Design review of a minibinder against an Rrf2 family transcriptional regulator

The starting design was an 86-residue helical minibinder that lay with its second and third helices against an Rrf2 family transcriptional regulator from Pseudomonadota. All structures and binding outcomes here were predicted by computation, and none came from an assay.

Target sequence: MMLTTKGRYAVMAMVYLAMNKNRNTPTTIADIAEKQSIPLNYLEQIFVRLRKNDIVQSVKGPGGGYTLAKDLSEISIAEIIHAVEEPIKIVRCTNDGLAGCMPNGAKCATHDLWDELGIKIEAYLTSVTLEDFKNGKFSNA

Starting binder sequence: SEMAKDERRLYRLLKKLFRIMMEAVKTKSIEEAKFVGYLATYEFFKAVRKVARKHGSLKIKRKFYKLRFKKVRKFNRALKKKKEAQ

Predicted structure:
Amino acid sequence: MMLTTKGRYAVMAMVYLAMNKNRNTPTTIADIAEKQSIPLNYLEQIFVRLRKNDIVQSVKGPGGGYTLAKDLSEISIAEIIHAVEEPIKIVRCTNDGLAGCMPNGAKCATHDLWDELGIKIEAYLTSVTLEDFKNGKFSNA
Amino acid sequence: SEMAKDERRLYRLLKKLFRIMMEAVKTKSIEEAKFVGYLATYEFFKAVRKVARKHGSLKIKRKFYKLRFKKVRKFNRALKKKKEAQ
């Protein structure tokens, strides 16, 4: 899995929505852009993808914006990243690690190391939800 | 085809691992059940990567990762209900 700028911004935006005390009220991407210092054009692309994957829903009209489409416990960090990124790569290996990255298509000596690490990262991020953030799992007191 | 056979095996593995996860919700502590969930997800993604690699297919990977997220959502709902009942 490769965590690109778009993936990081998506996670930041979704954590912001999850931590907002008024998260049942629609939030505009302009507000998210301002509060999280995320370029608006990234958020526009991100939220199209998030809506298509049923992670958020749009509310039209004055006072509109986005709300979460599911409970915080149902939205994993991995799901957010997958919705806005495809494919996920840890290393430069072609075909998301399905083929080697050496000139002849062979695996480099560390290919299986990075592939195993990527699977562990995917499993970990699948196990972490937006509810974990709300419950203070990652708070620095 | 060999790919269809491998996909059926992945479906069977997903069902088996999901049953193990849900049994853990019933019989284990919240933290133990979460760890079972992590291990089951790791084993499933490992199997999906192996099959996707065998057939050179990113479509297999995308399909089964999406199916796994559906199961993980149900598992997390069950964990939340158990936590609220305590």

From the binder's second helix, Y38, T41, Y42, F45 and K46 covered the target's helical stretch from I119 to T126. From the third, Y65 and F69 met target H82, with F69 also reaching A78 and E79. Around this core, basic binder residues paired with target acids: R49 with D96 and D115, R73 with E79, R77 with E74, and K80 with D71 and E131. Each step mutated the working design, meaning the best so far, and was judged against it.

Step 1 tried Y38H+K80R, and predicted affinity diminished. Y38 had rested on target A123 and Y124, while K80 had bridged target D71 and E131. Arginine kept the charge, so the smaller, more polar histidine was a plausible cause, but the variant had no reliable pose and the mutations were not separated.

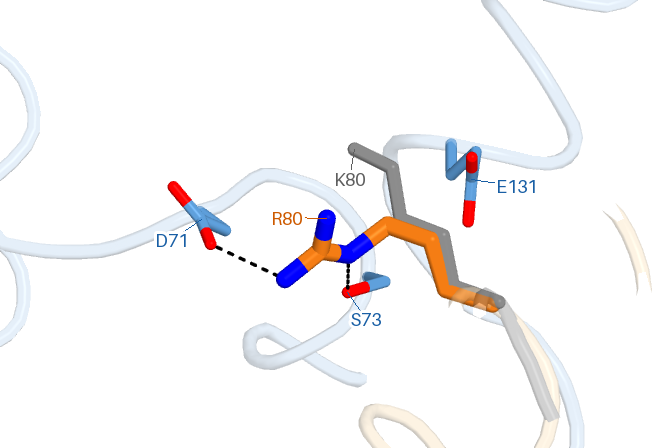
K80R is shown with target D71, S73 and E131, with the old side chain gray, the new one orange and the target's residues blue. The close-ups each come from a single predicted structure, whose polar contacts are dashed; some don't hold up in repeat predictions, and the text doesn't count them.

In step 2, the K15R+F35E+K61R variant was a stronger predicted binder and became the working design. Positions 15 and 35 made no lasting target contact before or after. R61 stayed against target D96 without the lysine's salt bridge, and binder R68 gained a hydrogen bond to target T126. No single mutation could be credited.

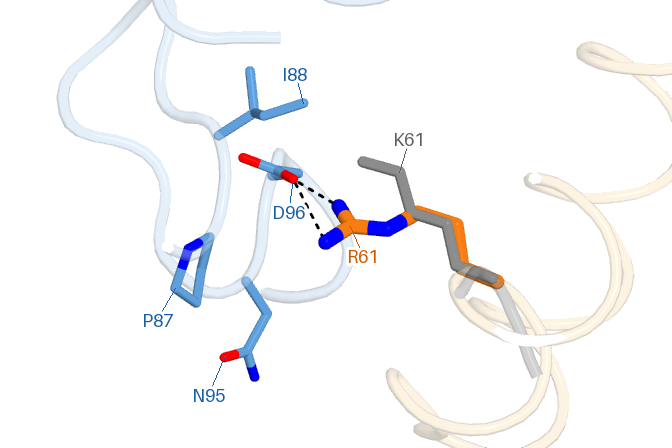
K61R is shown with target P87, I88, N95 and D96.

Step 3, F45M+R73Y, had an estimated affinity close to the working design's and was not kept. Methionine held the ring's contacts with target E122 and A123 but lost I119. Y73 still lay against target K70 and E74, giving up the salt bridge to E79 but also the like-charge approach to K70. Those effects may have offset each other.

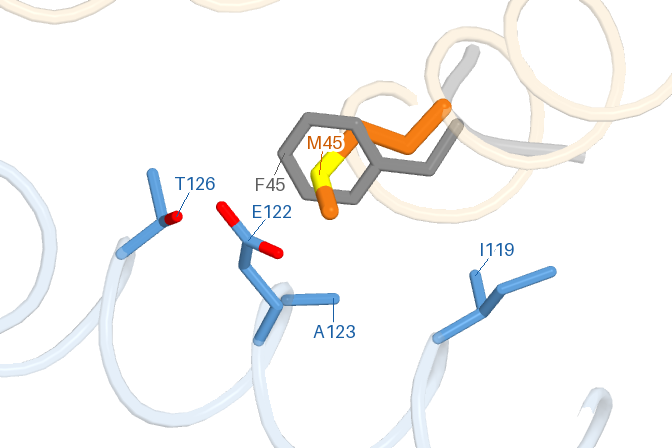
F45M is shown with target I119, E122, A123 and T126.

Introduced in step 4, Y42F+R49K compromised predicted affinity. Y42 had lain on target I119 and K120, and R49 had touched target D96 and I119 while pairing with D115. Losing a hydroxyl and shortening a basic side chain were conservative changes, yet the complex could no longer be modelled reliably.

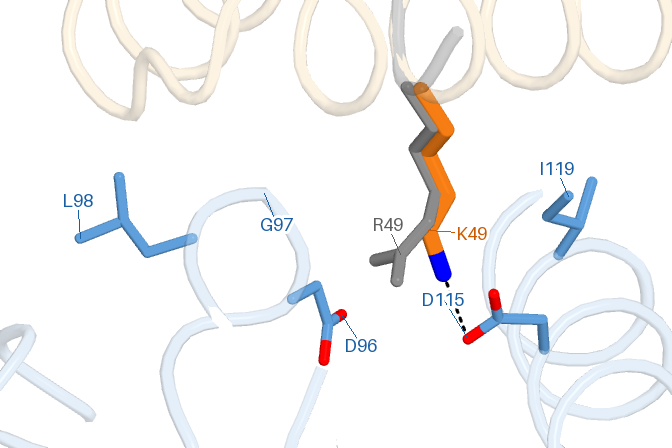
R49K is shown with target D96, G97, L98, D115 and I119.

Step 5, L58I, made an equivalent binder in the prediction and was not adopted. Leucine had touched target L98, whereas isoleucine found no consistent partner, suggesting that this hydrophobic contact on the third helix contributed little.

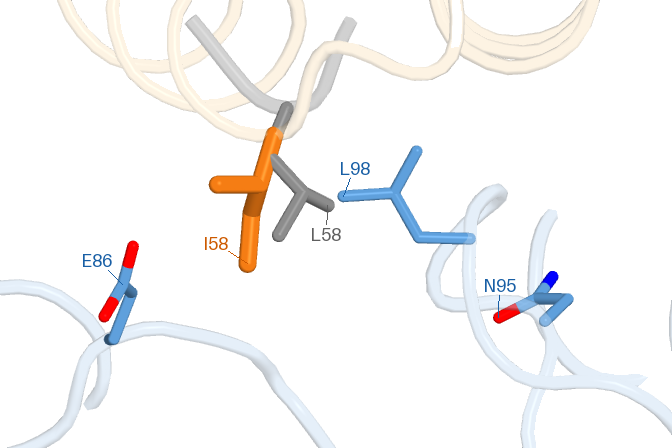
L58I is shown with target E86, N95 and L98.

Step 6 tried K34Y, and predicted affinity fell sharply. In the working design, this second-helix lysine had formed a salt bridge with target D132. Tyrosine removed the charge and added a bulky ring, but with no dependable pose it was unclear which mattered.

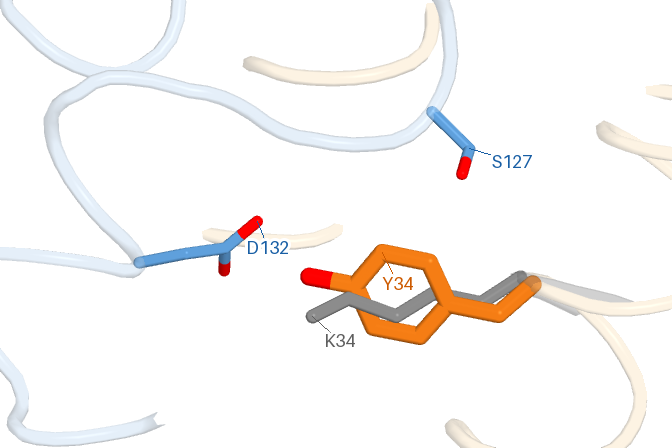
K34Y is shown with target S127 and D132.

In step 7, the K46V+R62M+F69L variant was a weaker predicted binder, with an uncertain placement. K46 had leaned on target I119, R62 had only grazed target P87, and F69 had covered target A78, E79 and H82. Leucine may have filled that broad patch less well, though it was not tested alone.

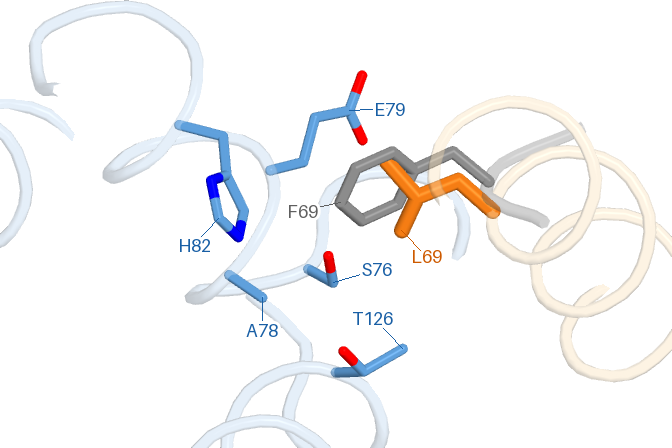
F69L is shown with target S76, A78, E79, H82 and T126.

Step 8, R61I+Y65K+N76R, had an estimated affinity far below the working design's. On the third helix, R61 had met target D96, Y65 had lain across target H82 and E122, and N76 had brushed target S73 and T129. Replacing the ring with a flexible, charged chain could have been costly, but no trustworthy pose emerged to apportion the loss.

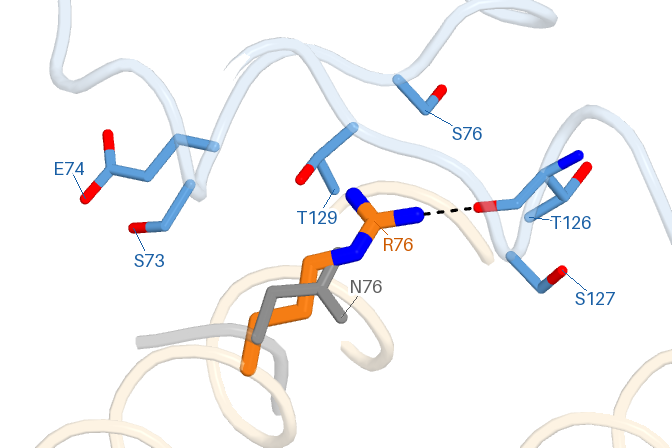
N76R is shown with target S73, E74, S76, T126, S127 and T129.

Introduced in step 9, Y38F+F45A+R53Q lowered predicted affinity and left the pose unresolved. Position 38 lost its hydroxyl, and alanine removed the ring that had covered target I119, E122 and A123. Glutamine could not reproduce R53's salt bridge to target D112. Any of these could have contributed.

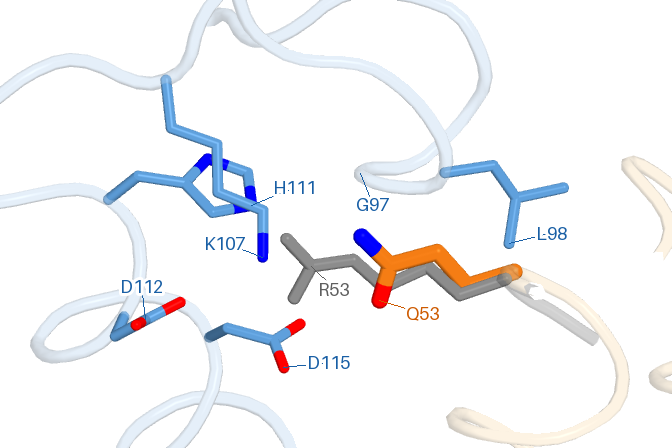
R53Q is shown with target G97, L98, K107, H111, D112 and D115.

Step 10, Y42H, made a poorer binder in the prediction. Histidine kept the contacts with target I119 and K120, added A123 and formed a hydrogen bond to E116. The contacts therefore did not explain the decline.

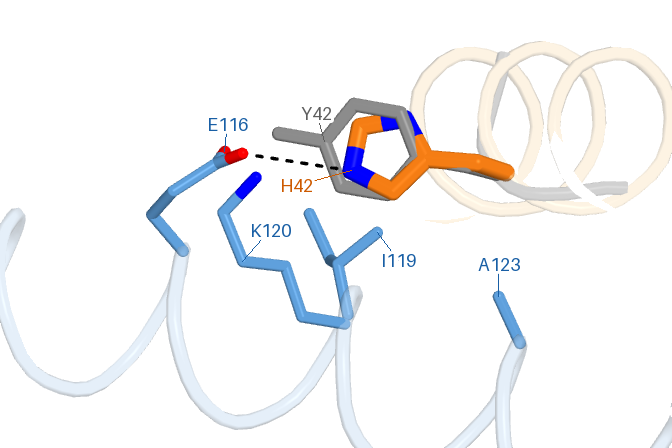
Y42H is shown with target E116, I119, K120 and A123.

Step 11 tried Y42F alone, and predicted affinity diminished, with no reliable pose. This mutation could thus have accounted for step 4 without R49K. Since histidine had also fallen short, the surface at target I119 and K120 seemed to favor tyrosine's combination of a large ring and a polar tip.

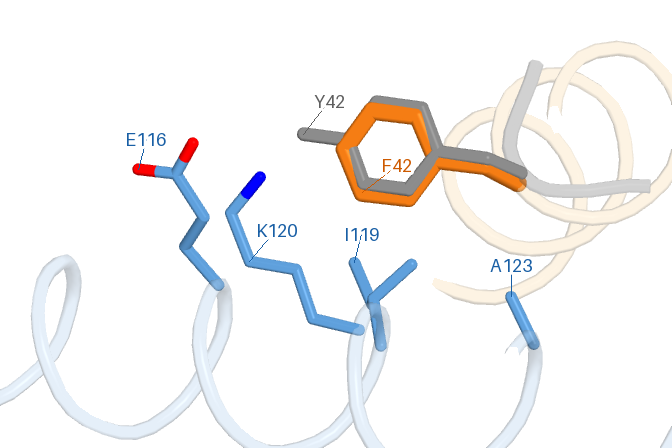
Y42F is shown with target E116, I119, K120 and A123.

In step 12, the Y38L variant was a weaker predicted binder. Leucine still touched target A123 but no longer reached Y124, suggesting that tyrosine's length and flat ring helped it span both.

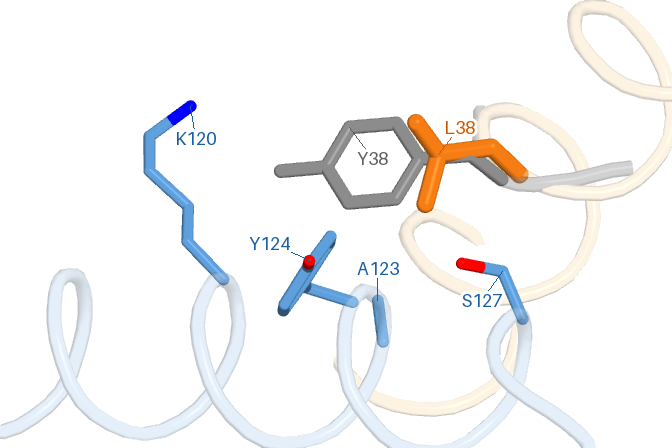
Y38L is shown with target K120, A123, Y124 and S127.

Step 13, Y38M+F69S, had a much lower estimated affinity and no credible placement. It removed the ring on target A123 and Y124 together with the ring on target A78, E79 and H82. Thinning the nonpolar contact of both helices at once was a likely explanation.

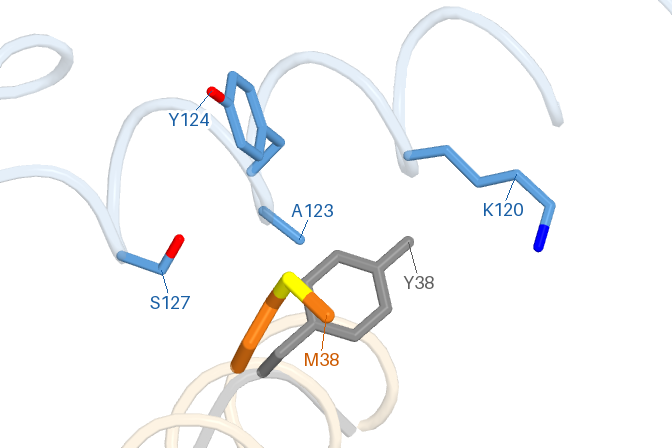
Y38M is shown with target K120, A123, Y124 and S127.

Introduced in step 14, K46M+R73M compromised predicted affinity. M46 kept the contact with target I119, while M73 retained target E74 but lost K70 and the E79 salt bridge. Binder R49 gained bridges to target D112 and E116, evidently without making up the difference. Step 3 had shed the E79 bridge at no net cost, so the lost K70 contact or the charge at position 46 may have mattered more.

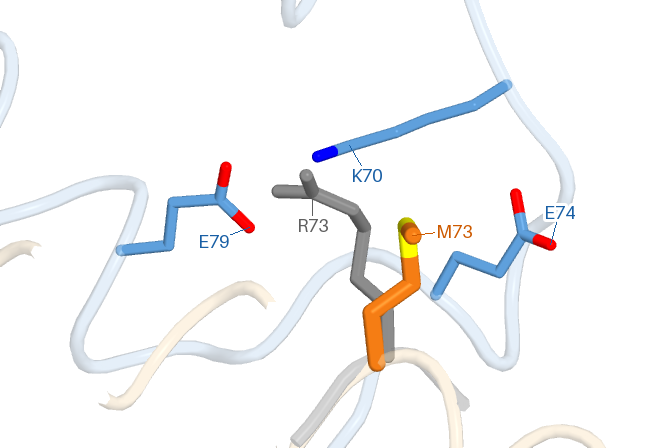
R73M is shown with target K70, E74 and E79.

Step 15, E23K+F45Y, made a far better binder in the prediction and was carried forward. Position 23, on the first helix, had no steady target contact either way. Y45 stayed on target E122 and A123, left I119 and hydrogen-bonded to T126. Binder R49 gained a salt bridge, and Y65 a hydrogen bond, to target E122, while binder R68 lost its links to E122 and T126.

The new hydroxyl offered an attractive explanation, but E23K also made the binder more positive toward an acidic site, and neither was tested alone. The bridge from binder K34 to target D132 vanished too, so its loss alone probably did not explain step 6.

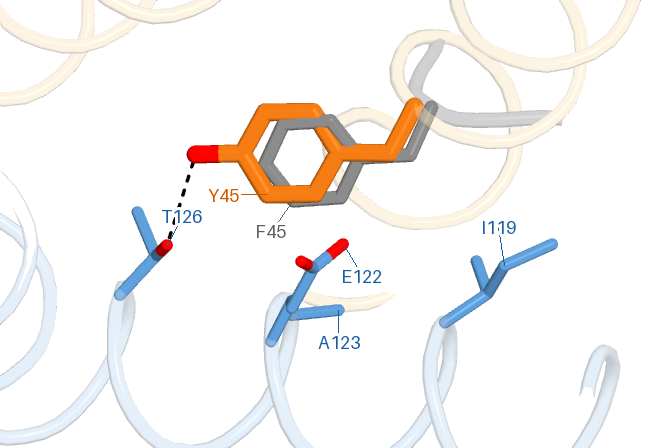
F45Y is shown with target I119, E122, A123 and T126.

Step 16 tried Y45P+Y65F+K66R, and predicted affinity dropped steeply, with no dependable pose. The mutations removed the groups that had hydrogen-bonded to target T126 and E122, and proline probably distorted the second helix. K66 had only skimmed target N53.

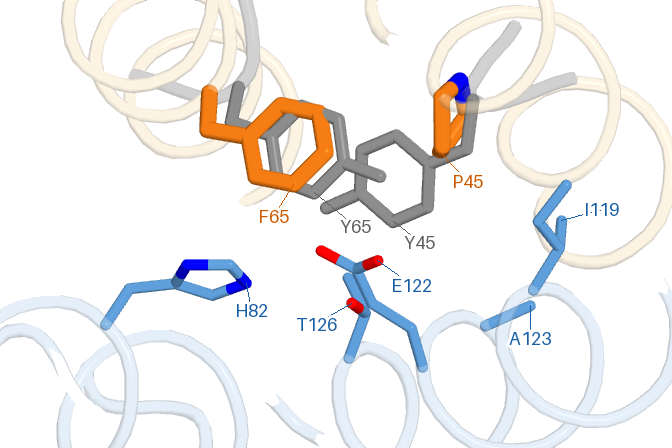
Y65F and Y45P are shown with target H82, I119, E122, A123 and T126.

In step 17, the K46V+R53N variant was a much weaker predicted binder. Valine still touched target I119, but asparagine exchanged R53's salt bridge, by then with target D115, for a contact with G97. Binder R49 and Y65 also lost their polar links to target E122. Removing positive charge may have loosened this acidic region.

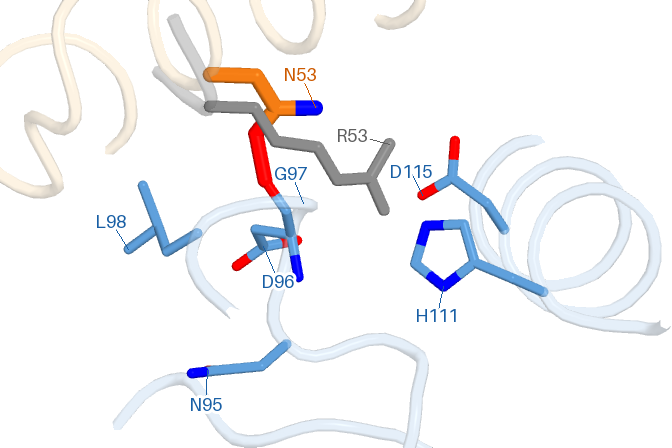
R53N is shown with target N95, D96, G97, L98, H111 and D115.

Step 18, L14Q, had a higher estimated affinity and became the working design. Neither side chain at this first-helix position made steady contact with the target. Binder R61 lost a salt bridge to target D96 and Y65 lost contact with target H82, so the contacts left the gain unexplained.

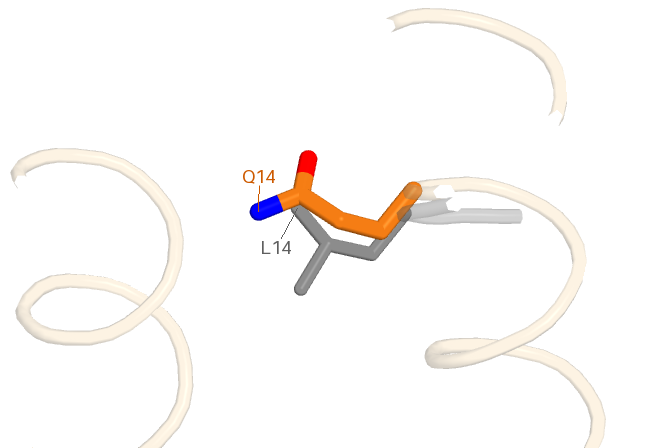
L14Q is shown, with no target residue close enough to be drawn.

That design was the best overall, carrying L14Q+K15R+E23K+F35E+F45Y+K61R. It was predicted to bind far better than the start, with a confidently modelled interface.

Final binder sequence: SEMAKDERRLYRLQRKLFRIMMKAVKTKSIEEAKEVGYLATYEFYKAVRKVARKHGSLKIRRKFYKLRFKKVRKFNRALKKKKEAQ

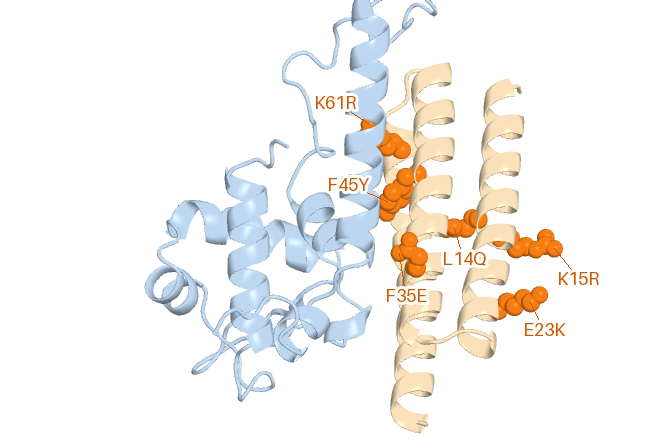
The final complex is shown with the target pale blue, the binder pale orange and the side chains that differ from the start as orange spheres.

Taken together, the predictions favored aromatic side chains along the target's I119 to T126 stretch. Binder Y38 spanned target A123 and Y124, and Y42 covered I119 and K120, and both outperformed their single replacements. Tyrosine at 45 combined nonpolar contact with a hydrogen bond to target T126. On the third helix, the favored design kept F69 over target A78, E79 and H82, and Y65 against E122, although the evidence for positions 45, 65 and 69 came from combined mutations.

Around that core, the predictions favored long basic side chains facing target acids: R49 at D115 and E122, R61 at E122, R73 at E79, R77 at E74, and K80 at D71 and E131. Position 58 accepted isoleucine, and position 73 accepted tyrosine alongside F45M. The changes to avoid were shrinking the core rings, dropping the Y42 hydroxyl, placing tyrosine at 34 or proline within the second helix, and neutralizing K46 together with R53 or R73. An added contact did not guarantee better predicted binding, and every improving step included a mutation away from the interface.